# Side-chain replacements in a nanobody against a betaproteobacterial toxin

The target is a toxin from Betaproteobacteria, or possibly one domain of it: MLRIRFTNSAEADLLELWLTIAEENLVAADESLDSIQSTVSLLATQPEMGRARPELANGLRCFPTRTSYIIFYMLDKDGLLVVRMLHHARDIDADYFS

The starting nanobody, numbered sequentially along its chain, is: QVQLVESGGGLVQAGGSLRLSCTASGRNSIIKFMAWFRQAPGKERDRVSAISPSGSRTWYHDSVKGRFTISRDNAKNTVYLQMNSLKPEDTAVYYCAAGLLGPSGDPSDYDYWGQGTQVTVSS

All structures and effects on binding are computed, not measured, and each outcome reflects how favorably a predicted interface is judged.

## 1. Binder position 28

The first variant has tyrosine in place of Asn28, which grazes the target's Glu11, Ala12 and Leu15. Predicted binding is preserved, and the starting design remains the baseline. The ring rests against all three residues, but the fuller contact brings no evident advantage.

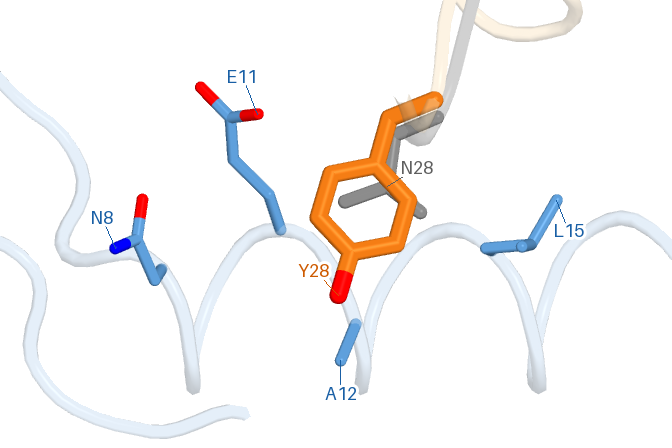
Tyrosine (orange) in place of binder Asn28 (gray), with target Asn8, Glu11, Ala12 and Leu15 (blue). Here and below, any dashes link polar atoms that lie close in one sampled model; some don't hold up in repeat predictions, and the text doesn't count them.

## 2. Binder positions 52 and 100

Glutamate stands in place of Ser52, which hydrogen-bonds to target Asp30, and arginine in place of Leu100, which lies against target Phe6, Glu11 and Leu14. The pair counts as a heavy loss for predicted binding. No reliable binding arrangement emerges. Repulsion from Asp30 or a charge among nonpolar groups could be responsible.

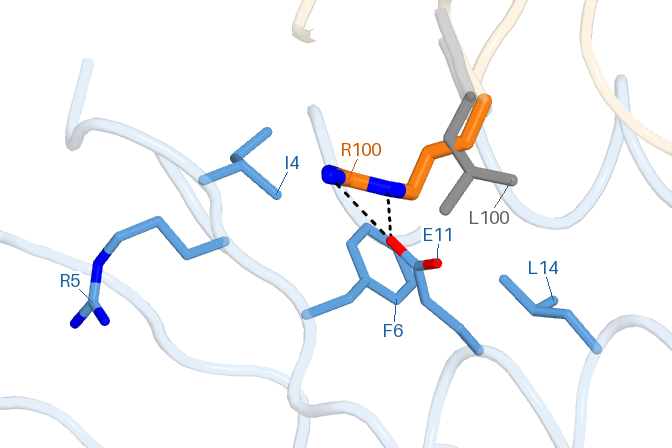
Arginine in place of binder Leu100, with target Phe6, Glu11 and Leu14.

## 3. Binder position 57

This variant carries tyrosine in place of Arg57, the salt-bridge partner of target Asp34. The replacement greatly weakens predicted affinity, and the binder cannot be placed with confidence. A rigid, uncharged ring may suit this acidic surface poorly.

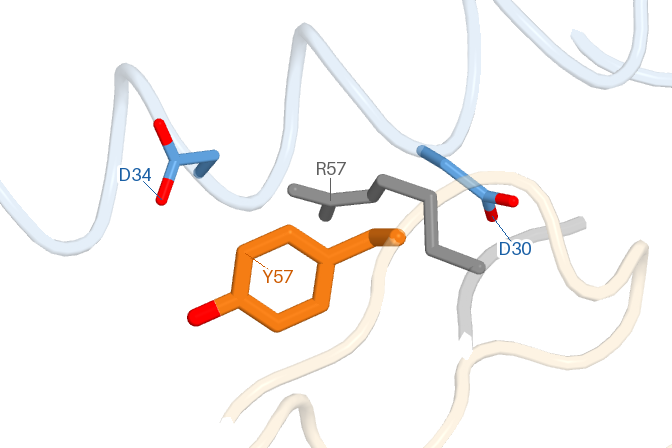
Tyrosine in place of binder Arg57, with target Asp30 and Asp34.

## 4. Binder position 32

Tyrosine goes in place of Lys32, which forms a salt bridge with target Glu11. With this replacement, the binder is predicted to outbind the baseline, and Tyr32 is carried forward. It both hydrogen-bonds to Glu11 and lies against it, a combination that may be worth more than the ion pair.

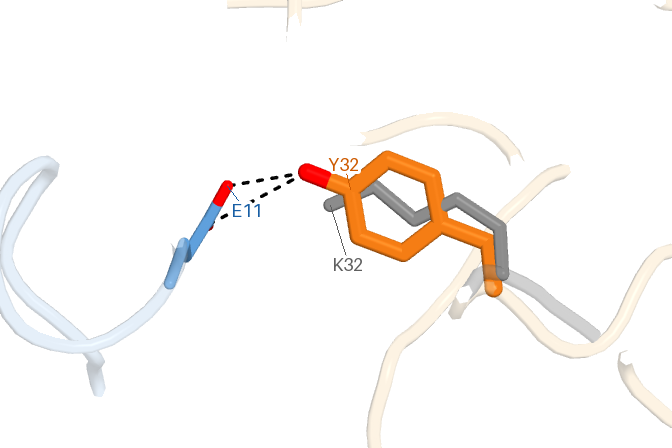
Tyrosine in place of binder Lys32, with target Glu11.

## 5. Binder position 32

Next comes asparagine in place of Tyr32, which bonds to and covers target Glu11. The computed effect on binding is unfavorable, so tyrosine stays. Asparagine makes no lasting target contact, probably because it is too short to reach.

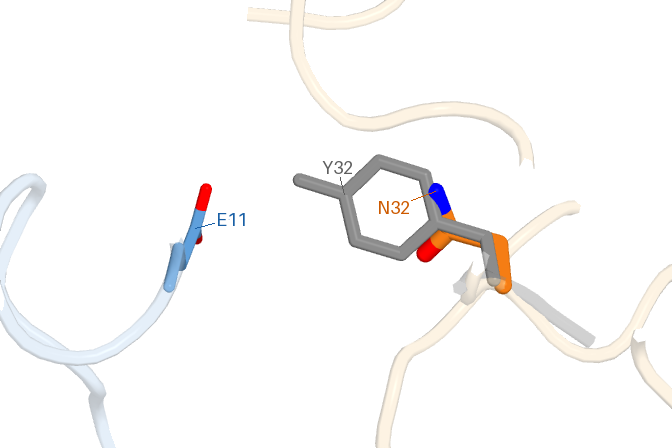
Asparagine in place of binder Tyr32, with target Glu11.

## 6. Binder positions 28 and 53

Tryptophan stands in place of Asn28, now resting on target Glu11 and Leu15, and phenylalanine in place of Pro53, which nestles against target Trp18, Asp30 and Leu33. Relative to the baseline, the modelled interaction is much weaker. No dependable complex emerges, so contacts cannot explain the loss, although either large ring might crowd the interface.

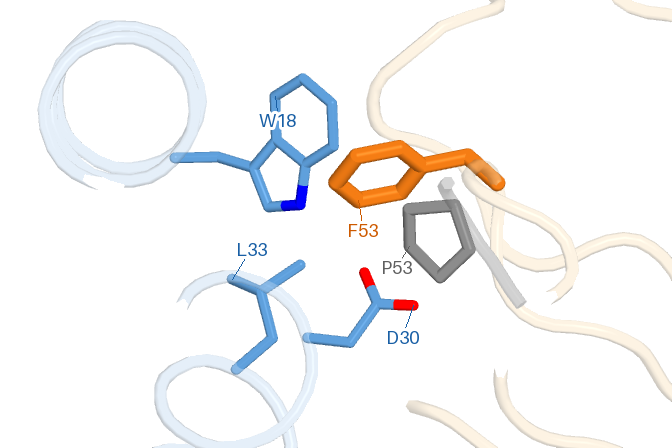
Phenylalanine in place of binder Pro53, with target Trp18, Asp30 and Leu33.

## 7. Binder positions 52 and 53

This variant has arginine in place of Ser52, a hydrogen-bond partner of target Asp30, and tyrosine in place of Pro53, which touches target Trp18, Asp30 and Leu33. Predicted binding is impaired.

Arg52 meets Asp30 and Leu33 and forms a salt bridge with target Asp34, while Tyr53 touches Trp18 and makes a backbone hydrogen bond to Asp30. However, the bonds from binder Ser52 and Ser56 to Asp30 are gone, suggesting that the new contacts cannot compensate for the disrupted serine network.

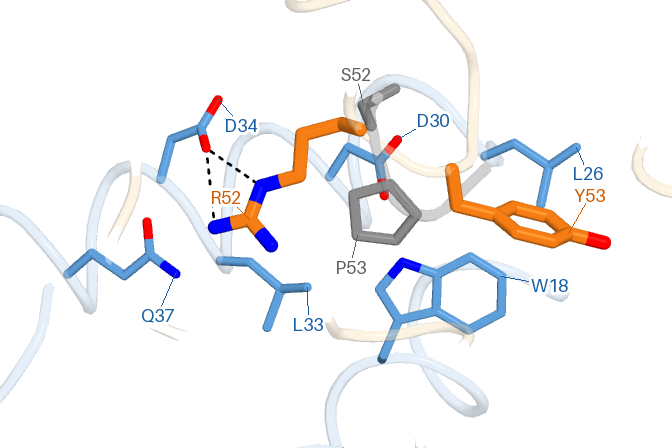
Arginine and tyrosine in place of binder Ser52 and Pro53, with target Trp18, Asp30, Leu33 and Asp34.

## 8. Binder positions 28 and 100

Histidine goes in place of Asn28, which contacts target Glu11 and Leu15, and arginine in place of Leu100, which contacts target Phe6 and Glu11. The pair rates as a major setback for predicted binding, and the binder's placement is uncertain. Arg100, shared with variant 2, is the likelier cause, though neither variant isolates it.

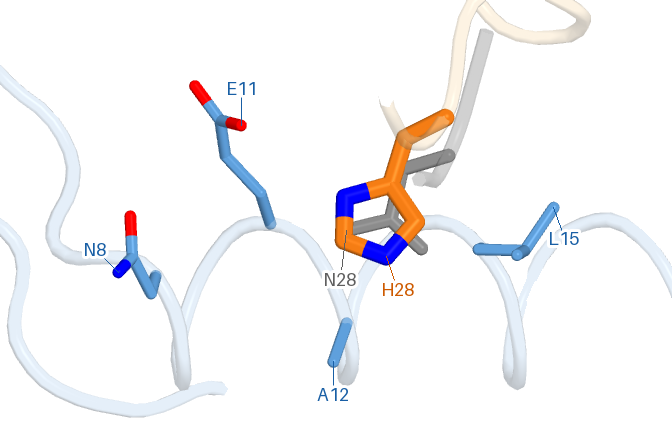
Histidine in place of binder Asn28, with target Asn8, Glu11, Ala12 and Leu15.

## 9. Binder positions 28 and 32

Proline stands in place of Asn28, and asparagine in place of Tyr32. Both outgoing residues touch target Glu11, and Asn28 also meets target Leu15. The replacements sharply reduce expected affinity. Neither new residue keeps a steady contact. The loss exceeds that with Asn32 alone, so proline apparently adds a cost, perhaps by constraining the loop.

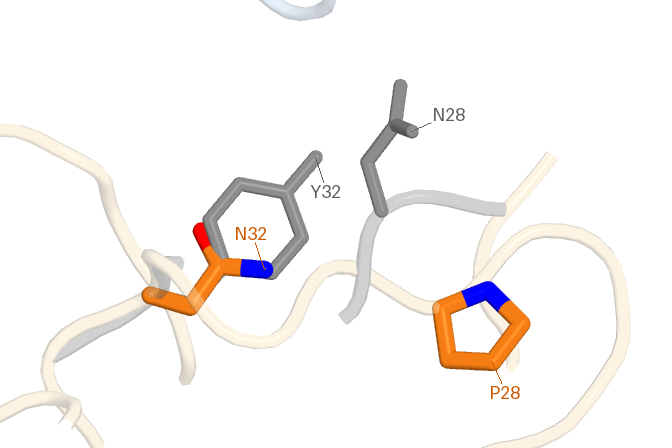
Proline and asparagine in place of binder Asn28 and Tyr32, with the earlier binder superimposed on the new pose.

## 10. Binder positions 28 and 33

This variant has threonine in place of Asn28, which rests on target Glu11 and Leu15, and lysine in place of Phe33, which skims target Asp34. With both present, the binder is predicted to surpass the baseline, and both are carried forward.

Thr28 retains the packing and adds a hydrogen bond to Glu11. Lys33 forms a salt bridge with Asp34 and a hydrogen bond to target Gln37, while binder Ile31 gains contact with target Leu33. Better polar pairing probably helps, but neither replacement can be credited alone.

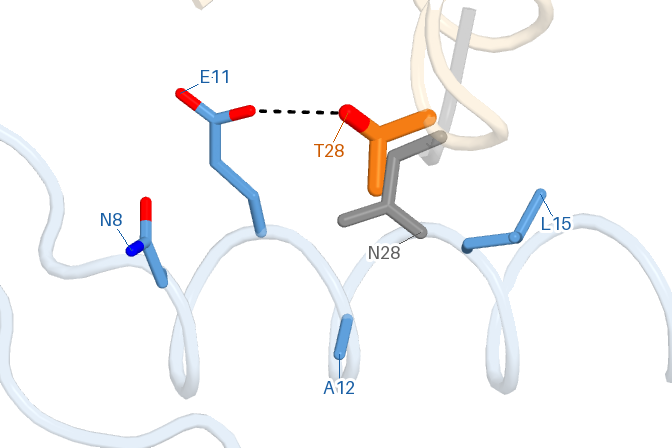
Threonine in place of binder Asn28, with target Asn8, Glu11, Ala12 and Leu15.

## 11. Binder position 57

Lysine goes in place of Arg57, which pairs with target Asp34. The computed effect on binding is neutral, and arginine stays. Lysine scarcely reaches Asp34, so in this baseline a nearby positive charge may suffice without a direct salt bridge.

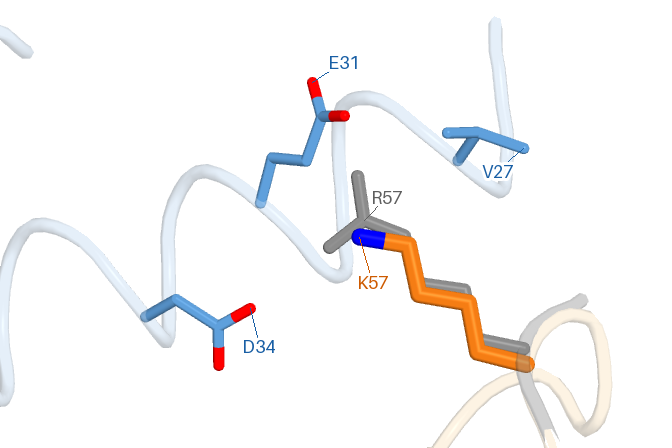
Lysine in place of binder Arg57, with target Val27, Glu31 and Asp34.

## 12. Binder positions 53 and 57

Serines stand in place of Pro53, which fits against target Trp18, Asp30 and Leu33, and Arg57, the partner of target Asp34. Compared with the baseline, the predicted interaction is weaker. Ser53 touches only Trp18, Ser57 has no persistent contact, and binder Ile31 loses Leu33. Reduced packing, lost charge or both may be responsible.

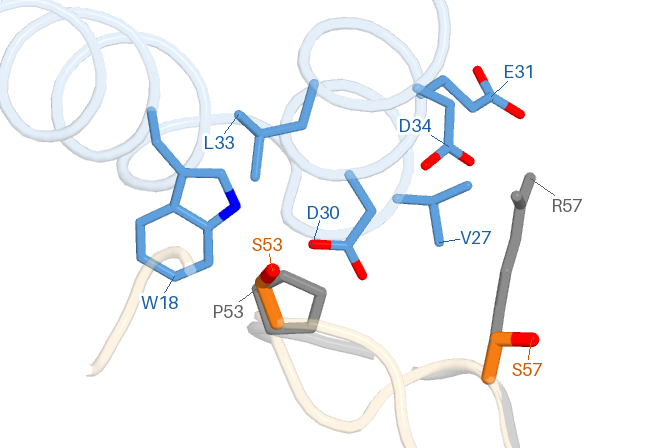
Serines in place of binder Pro53 and Arg57, with target Trp18, Asp30, Leu33 and Asp34.

## 13. Binder positions 28 and 53

Serine goes in place of Thr28, which bonds to target Glu11 and touches target Leu15, and alanine in place of Pro53, which meets target Trp18, Asp30 and Leu33. Predicted binding is severely impaired. Ser28 merely brushes the target, Ala53 keeps only Trp18, and binder Ile31 and Tyr32 lose packing against Leu33 and Glu11, respectively. The smaller side chains may loosen the fit beyond their own sites.

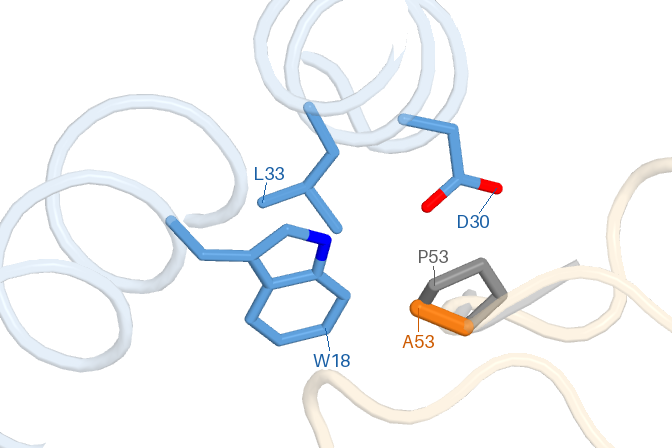
Alanine in place of binder Pro53, with target Trp18, Asp30 and Leu33.

## 14. Binder position 31

This variant has proline in place of Ile31, which spans target Leu14, Leu15, Trp18 and Leu33. It amounts to a large loss in modelled binding. Proline retains only Leu15 and Trp18, and binder Thr28 loses its hydrogen bond and packing. The likely cause is poorer hydrophobic coverage together with an altered loop shape.

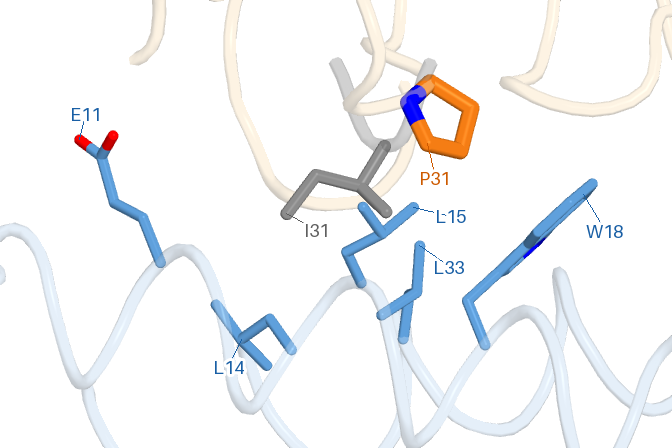
Proline in place of binder Ile31, with target Leu14, Leu15, Trp18 and Leu33.

## 15. Binder position 101

Glutamate stands in place of Leu101, which lies against target Ile4, Phe6 and Gln37. The replacement greatly lowers predicted affinity, and no trustworthy arrangement results. A carboxylate would probably pay dearly for shedding water beside the target's nonpolar strand residues.

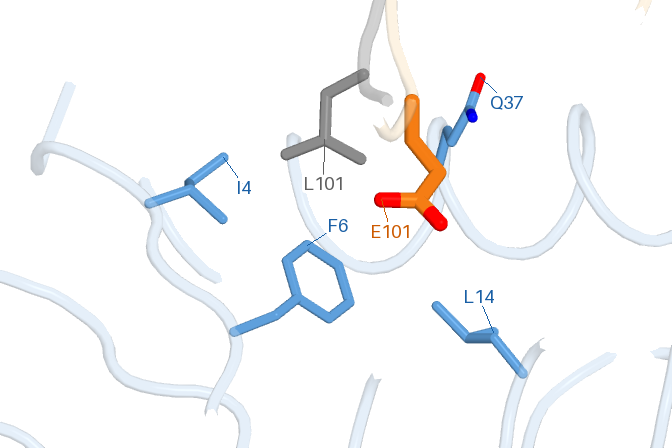
Glutamate in place of binder Leu101, superimposed on the earlier design's pose, with target Ile4, Phe6, Leu14 and Gln37.

## 16. Binder position 33

Arginine goes in place of Lys33, which forms a salt bridge with target Asp34 and a hydrogen bond to target Gln37. With this replacement, the binder is predicted to match the baseline, and lysine stays. Arginine makes both interactions, suggesting that either long, positive side chain serves.

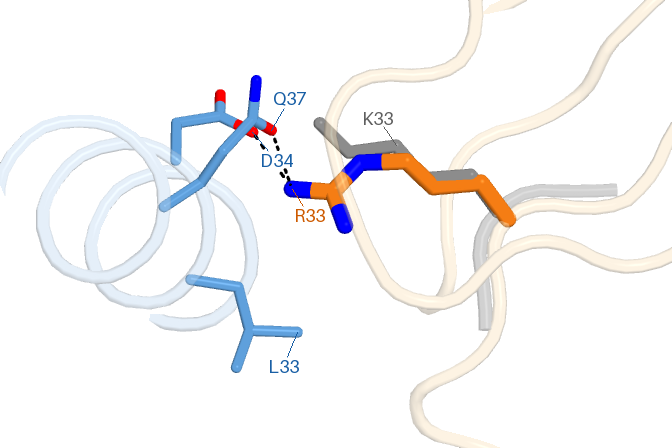
Arginine in place of binder Lys33, with target Leu33, Asp34 and Gln37.

## What the predictions favor

The best design is variant 10, with threonine in place of Asn28, tyrosine in place of Lys32 and lysine in place of Phe33: QVQLVESGGGLVQAGGSLRLSCTASGRTSIIYKMAWFRQAPGKERDRVSAISPSGSRTWYHDSVKGRFTISRDNAKNTVYLQMNSLKPEDTAVYYCAAGLLGPSGDPSDYDYWGQGTQVTVSS

Its predicted binding is far better than that of the starting design, although confidence in the modelled interface is moderate.

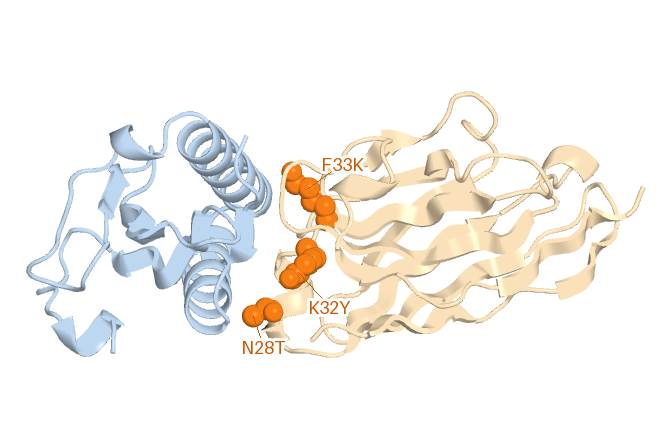
The final complex, with the target pale blue, the binder pale orange and the side chains that differ from the start as orange spheres.

The predictions favor nonpolar side chains over the target's hydrophobic surface: binder Ile31 and Pro53 against target Trp18 and Leu33, and binder Leu100 and Leu101 around target Phe6. They also favor partners for the target's acidic residues. Glu11 takes hydrogen bonds and packing from binder Thr28 and Tyr32, Asp30 takes hydrogen bonds from binder Ser52, Ser54 and Ser56, and Asp34 suits lysine or arginine at binder positions 33 and 57.

In the binder, the predictions disfavor proline at 31, asparagine at 32, tyrosine at 57 and glutamate at 101. Proline at 28, charge at 52 or 100, and larger or smaller substitutes for Pro53 also appear best avoided, although that evidence comes only from paired replacements.